# Fitting a helical minibinder to the heme domain of sulfite oxidase

A phenylalanine, set between a proline and a tryptophan in a short helix, marked the site on this target, the cytochrome b5 heme-binding domain of mouse mitochondrial sulfite oxidase. Leucines and alanines extended the nonpolar surface, and charged side chains lay nearby.

Target sequence: PRMYSKEDVRSHNNPKTGVWVTLGSEVFDVTKFVDLHPGGPSKLMLAAGGPLEPFWALYAVHNQPHVRELLAEYKIGELN

Starting minibinder, 86 residues: MSVEEMNPEQLYKELVRKIFSVADEVIKLAKKHGEDDLYDFAKRMKALAEQDLKEGILEKLPRDEKIMTIRRMENLLKYVKRLVSQ

Backbone model:
């Protein structure tokens, strides 16, 4: 898999640079998801350039298996 | 008094109080423990809440959404305290 640093992820924190997030050691480019669903996960930008875990803790709704399957579509690599 | 027993005015005041008290505590804990990603998350959350307060959005939230938001803030604080205690 392609490897990224935390700084690579942090630099992708807005739609112009791209919006990347992490879950554990996995890195996801969710730019297109945010563009396609501006009203749905509008709060997802809170996690832009950083980990999904505090966002998930806040909303307590993203433990579902289908969320992992949806997110897999956007995986680009892993943290080194 | 439980949030389920609060009248609308009490619930709104409790919502505002809870949002900002948790945001400030998470910022403090993140800074203290060198959790830069969490610090950035909490700063963004606080800034959004400040704008929502200014625009009257928080007051207009439905009752169930106010209660749910209070609980969401409690969930976040629990997560953060666990994270920094490891």
């Amino acid at each position: 898999p392609r490897m990224y640093s935390k700084e690579d992820v942090r630099s992708h924190n807005n739609p112009k640079t791209g919006v990347w997030v992490t879950l554990g050691s996995e890195v996801f480019d969710v730019t297109k998801f945010v563009d396609l669903h501006p009203g749905g996960p509008s709060k997802l930008m809170l996690a832009a350039g950083g980990p999904l875990e505090p966002f998930w803790a806040l909303y307590a709704v993203h433990n579902q298996p289908h969320v992992r399957e949806l997110l897999a579509e956007y995986k680009i690599g892993e943290l080194n | 008094m439980s949030v389920e027993e609060m009248n609308p005015e009490q619930l709104y005041k409790e919502l505002v109080r809870k949002i900002f008290s948790v945001a400030d505590e998470v910022i403090k804990l993140a800074k203290k423990h060198g959790e830069d990603d969490l610090y950035d998350f909490a700063k963004r959350m606080k800034a959004l809440a400040e704008q929502d307060l200014k625009e009257g959005i928080l007051e207009k939230l439905p009752r169930d959404e106010k209660i749910m938001t209070i609980r969401r803030m409690e969930n976040l604080l629990k997560y953060v305290k666990r994270l920094v205690s490891q």

All structures and outcomes were computed rather than measured, and each change in binding reflected how a structure prediction model scored that variant's interface.

Initially, binder helix 2 placed F41 against target L46, P54, F55 and L58, while binder D37 and D40 paired with target R10. On binder helix 3, R72, L76 and Y79 lay along the target between E53 and Y59. Each trial mutated the best binder so far, called the reference.

## The faces of helices 2 and 3

Trial 1 changed D to E at position 64 and R to K at position 72, and ranked worse. Position 64 made no lasting contact in either form. Binder K72 still touched target L58 and Y59, but its charge lay near target K43, suggesting repulsion. The starting design remained the reference.

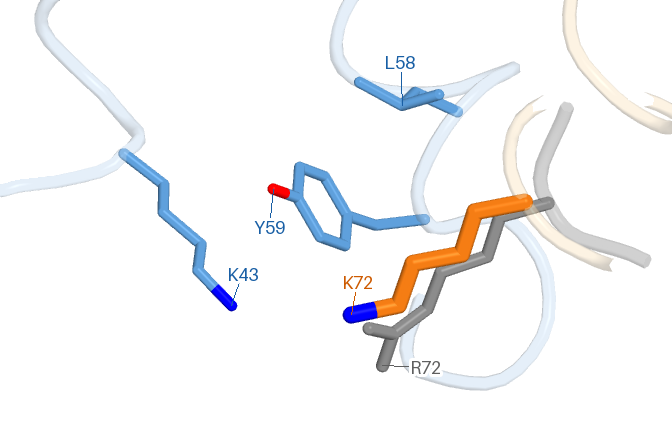
R to K at position 72, with the old side chain gray, the new one orange, and target K43, L58 and Y59 blue. Only one of the repeated predictions is pictured each time, with dashes for its possible hydrogen bonds; the text counts only contacts that most of the models share.

Trial 2 changed F to S at position 41 and L to A at position 48, for a large predicted gain. The binder shifted, with S41 hydrogen bonding to the backbone of target P51 and A48 reaching target Y59. Binder M45 met target P54, and binder I19 and A49 met target L58, which binder R72 left. Smaller side chains probably let helix 2 settle differently, though neither mutation was tested alone. This design became the reference.

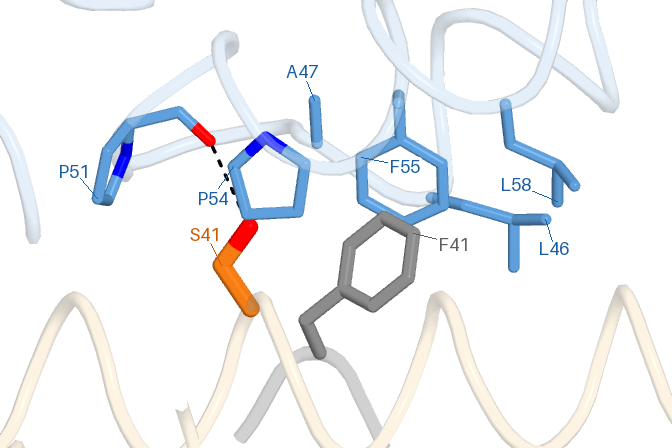
F to S at position 41, among target L46, P51, P54, F55 and L58.

Trial 3, R to V at position 44 on helix 2, left the ranking about level. Valine kept the contact with target F55 but could not replace arginine's hydrogen bond to the backbone of target L46. Binder S41 also lost its hydrogen bond, so neither bond appeared essential. The mutation was not retained.

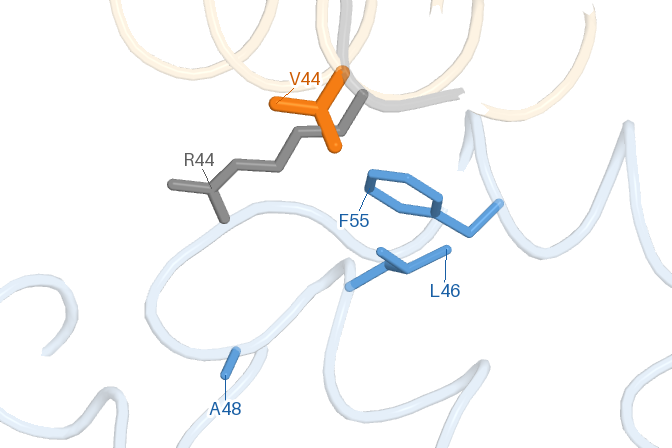
R to V at position 44, beside target L46, A48 and F55.

Trial 4 changed I to A at position 19 and K to E at position 31, both on helix 1, with no clear effect on predicted binding. Alanine no longer reached target L58, and position 31 stayed off the interface. A new hydrogen bond from binder R72 to target H62 may have compensated. The reference stood.

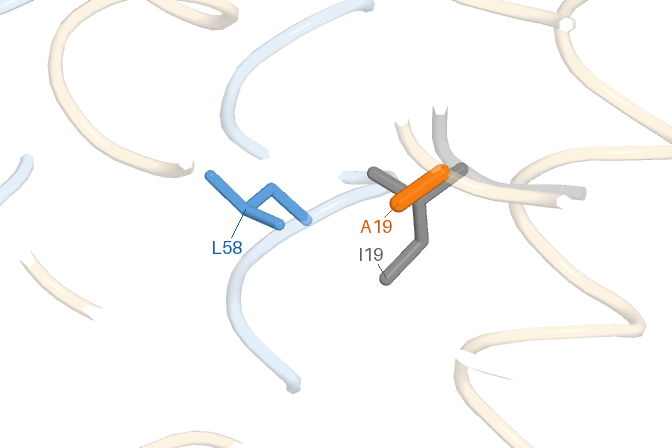
I to A at position 19, with target L58.

## Along the target helix from P54 to L58

Trial 5 combined M to L at position 45 with R to S at position 72, and scored much like the reference. Leucine kept methionine's contacts with target P54 and L58 but missed F55. Arginine had hydrogen bonded to the backbone of target W56 and A57, whereas serine bonded only to A57. The pair was not carried forward.

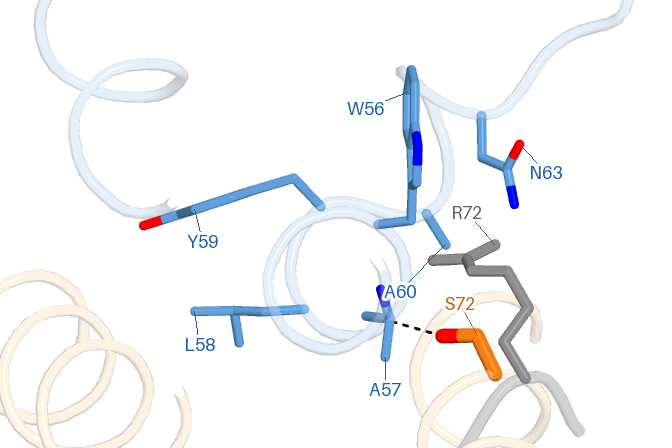
R to S at position 72, near target W56, A57 and A60.

Trial 6, M to V at position 45, was slightly superior by the score. Valine preserved the contacts with target P54, F55 and L58. Binder L38 gained target P51 and binder A48 gained target L46, while binder A49 lost target L58. This modest repacking may explain the small advantage, and V45 entered the reference.

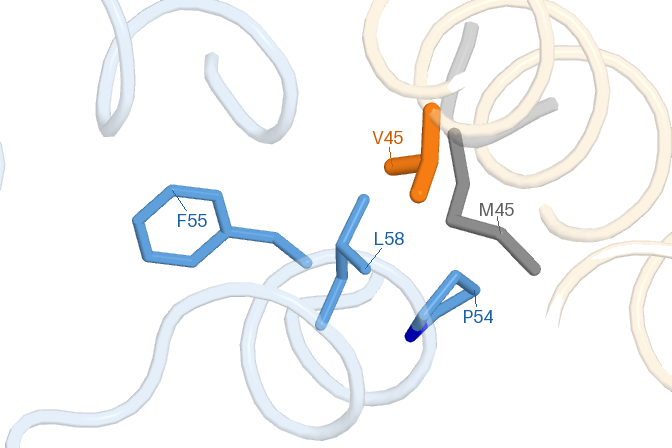
M to V at position 45, against target P54, F55 and L58.

Trial 7 changed S to L at position 41 and R to V at position 72, making the design far less likely to bind, by the model. Both old side chains had hydrogen bonded to the target backbone, which neither replacement could do. The binder could no longer be placed reliably, so crowding of target P51 by leucine was only a possible cause. Both mutations were discarded.

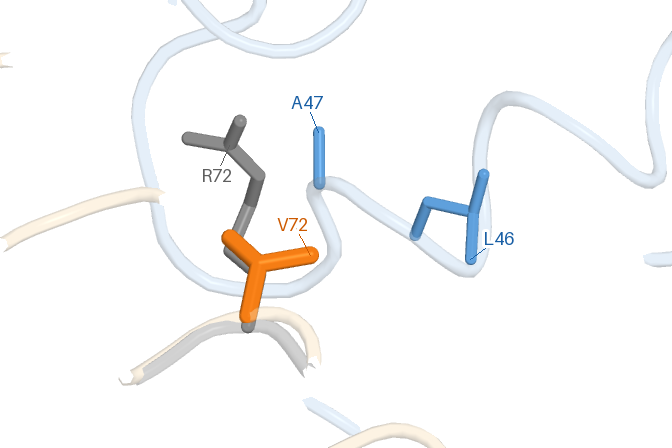
R to V at position 72, with the old binder laid onto the new pose near target L46 and A47.

Trial 8 changed V to M at position 45 and R to S at position 72, and was predicted to strengthen binding. Methionine covered target P54, F55 and L58, as valine had. Serine kept the backbone bond to target A57 while giving up target W56 and A60. This design became the reference.

It differed from the trial 2 design only by S72, which isolated a benefit of serine, perhaps an easier fit against the target helix. It differed from the trial 5 design only at position 45, suggesting that leucine there had masked that benefit.

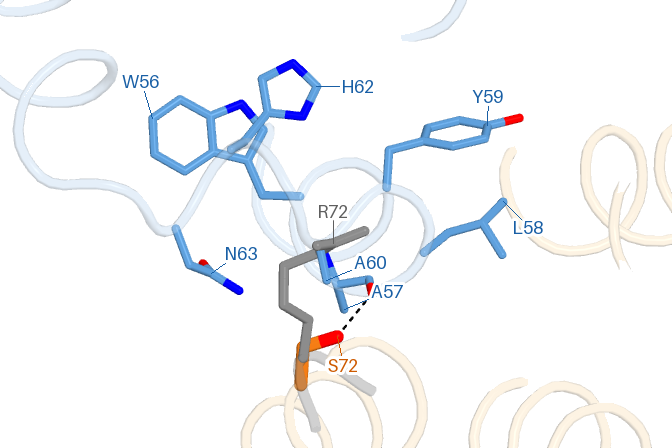
R to S at position 72, alongside target W56, A57, A60 and H62.

Trial 9, L to V at position 76 on helix 3, gave neither a predicted gain nor a loss. The shorter side chain still touched target E53 and A57 but no longer P54, which helix 2 also covered. The reference kept leucine.

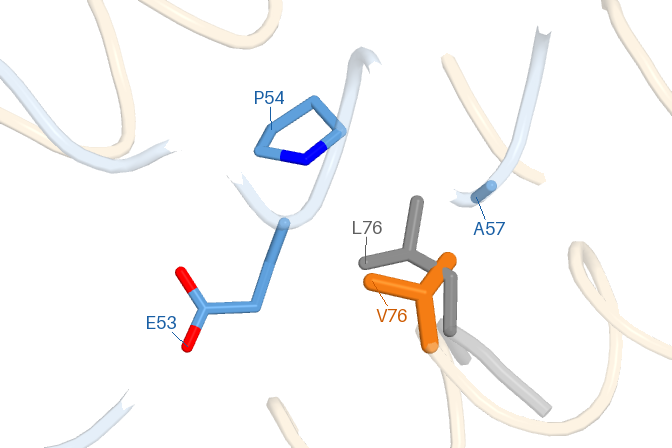
L to V at position 76, facing target E53, P54 and A57.

Trial 10 changed A to V at position 48 and ranked about the same. Alanine had only grazed target L46, L58 and Y59, whereas valine rested against them. The salt bridge from binder D52 to target K43 disappeared. Fuller packing brought no net advantage, and alanine stayed.

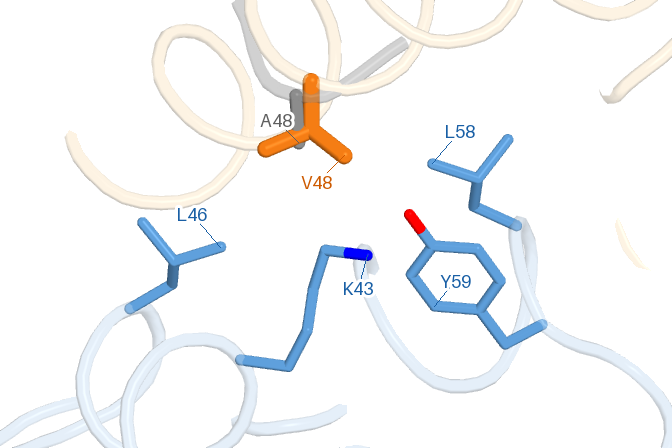
A to V at position 48, among target K43, L46, L58 and Y59.

Trial 11, M to Y at position 45, produced a large predicted loss. Tyrosine touched target P54 and L58 but not F55. Binder D37 and L38 lost target P51 and P54, respectively, and binder S41 lost its hydrogen bond. The rigid ring probably pried this stretch of helix 2 away, where methionine or valine could fit. It was rejected.

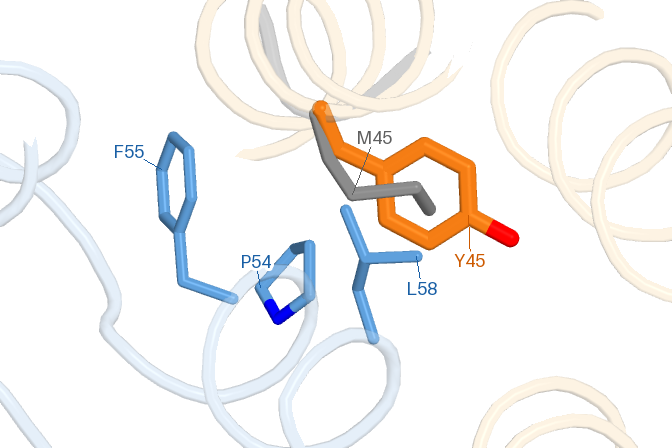
M to Y at position 45, beside target P54, F55 and L58.

## Helix 3 and the polar contacts

Trial 12 changed S to V at position 72, leaving predicted binding essentially unchanged. Valine gave up the hydrogen bond to target A57 but touched target A57, A60 and N63, apparently an even exchange. Serine stayed, though this tolerance pointed toward binder L41 as the likelier problem in trial 7.

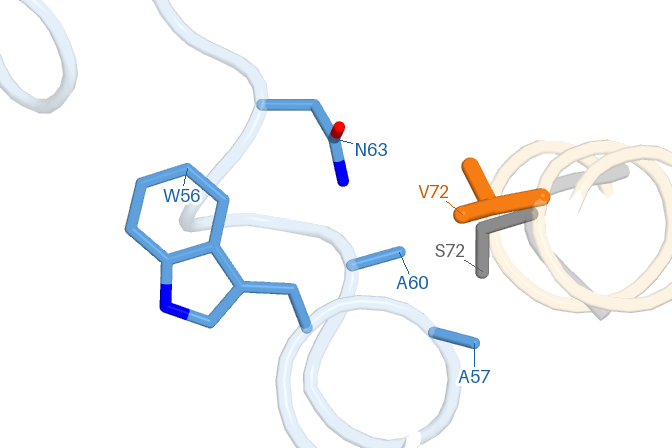
S to V at position 72, with target W56, A57, A60 and N63.

Trial 13, Y to L at position 79, was comparable by the score. Leucine remained against target E53 without tyrosine's hydrogen bond to it. Such bonds often add little when water can substitute for them. The reference was unchanged.

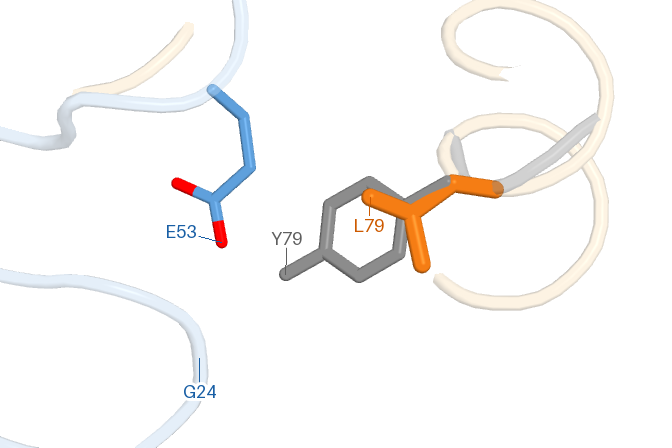
Y to L at position 79, near target G24 and E53.

Trial 14 changed E to Q at position 35, in a binder loop, and the ranking hardly moved. The salt bridge to target K6 dwindled to a glancing contact, suggesting that this charge pair contributed little. Glutamate was retained.

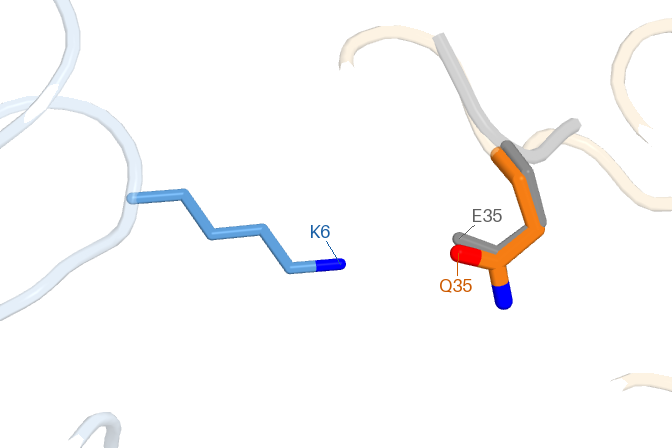
E to Q at position 35, opposite target K6.

Trial 15, D to L at position 52 on helix 2, was predicted to weaken binding. Aspartate had paired with target K43 and hydrogen bonded to target Y59, while leucine offered only nonpolar contact with target L58 and Y59. Because the salt bridge had vanished without penalty in trials 3, 4, 10 and 12, the lost hydrogen bond seemed the likelier cause, although binder R44 and T69 also lost contacts. Aspartate stayed.

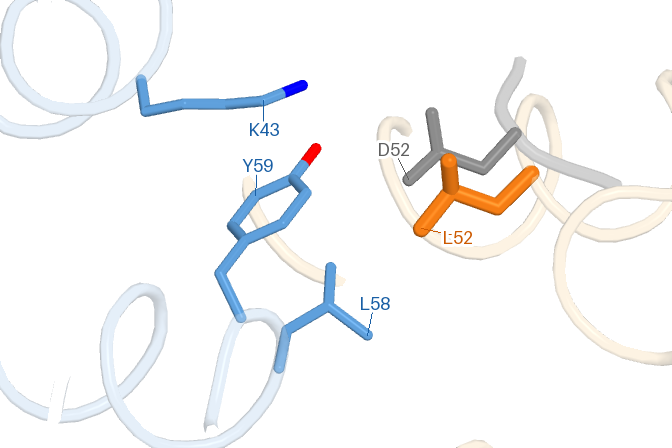
D to L at position 52, beside target K43, L58 and Y59.

## The two ends of the site, V61 and P51

Trial 16 changed M to E at position 68 and T to F at position 69, and ranked far worse. Glutamate lost methionine's contact with target A60, while phenylalanine spread from target L58 onto A57 and V61. Binder S41 parted from target P51, and binder I19 from target L58. The added bulk may have tilted the binder, but its effect could not be separated from that of the new charge. Neither was kept.

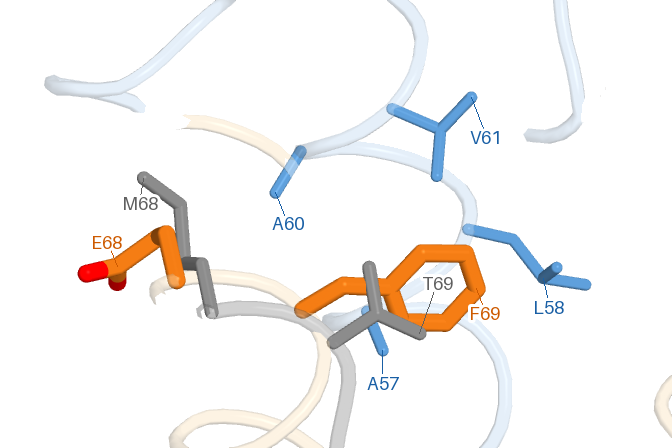
T to F at position 69 and M to E at position 68, with target A57, L58, A60 and V61.

Trial 17 paired E to W at position 65 with L to Y at position 76, and was about as likely to bind as the reference, by the model. Tryptophan extended from target V61 to A60 and Q64, and tyrosine kept leucine's partners. Binder D37, L38 and S41 lost interactions with target P51 or P54, possibly cancelling the added contact. The reference stood.

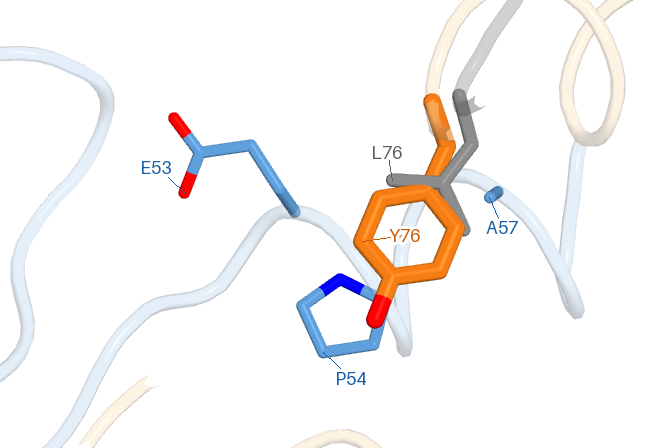
L to Y at position 76, against target E53, P54 and A57.

Trial 18 changed S to Q at position 41 and L to V at position 76, and was far inferior by the score. No dependable binding arrangement emerged. Since V76 alone had been neutral in trial 9, glutamine was the probable cause. Although polar like serine, it was presumably too long to fit beside target P51. The pair was discarded.

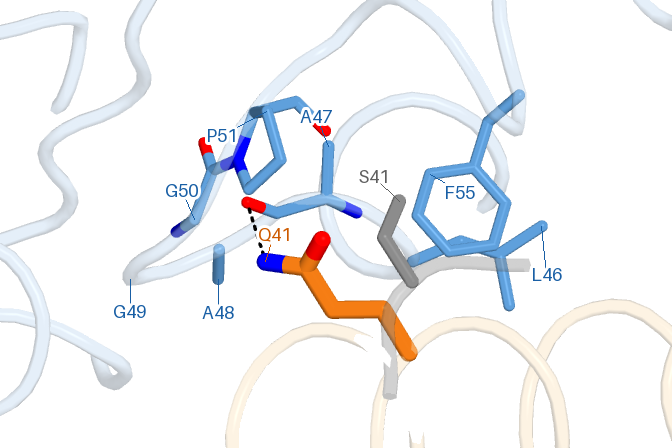
S to Q at position 41, near target L46, A48, P51 and F55.

## What the target favored

The best design came from trial 8 and ranked far better than the start, with a confidently predicted interface. It carried F to S at position 41, L to A at position 48 and R to S at position 72.

Final sequence: MSVEEMNPEQLYKELVRKIFSVADEVIKLAKKHGEDDLYDSAKRMKAAAEQDLKEGILEKLPRDEKIMTIRSMENLLKYVKRLVSQ

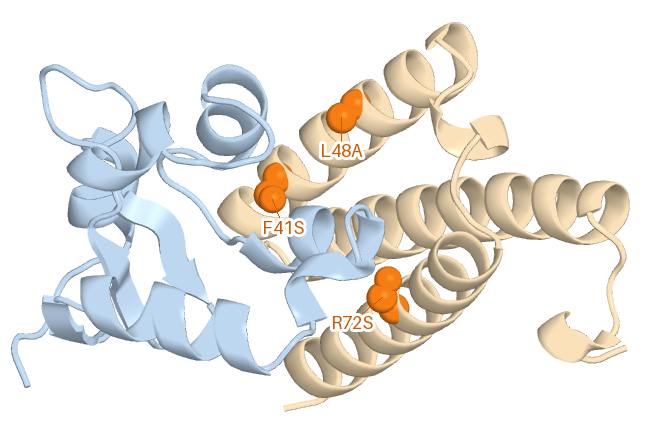
The final complex, with the target pale blue, the binder pale orange, and side chains that differ from the start as orange spheres.

The predictions favored two binder helices fitted closely over the target from P51 to Y59. On helix 2, that meant a small serine at position 41 against target P51, alanine or valine at 48, and methionine or valine at 45 spanning target P54, F55 and L58. Aspartate at binder position 52 supplied a polar partner for target Y59. On helix 3, a compact serine or valine at 72 suited target A57, while binder positions 35, 44, 76 and 79 tolerated the substitutions tried.

The predictions argued against long or bulky side chains at 41, tyrosine at 45 and leucine at 52, as well as the binder pairs E64 with K72 and E68 with F69. Added bulk appeared most costly when it disturbed the fit of helix 2 against the target's prolines.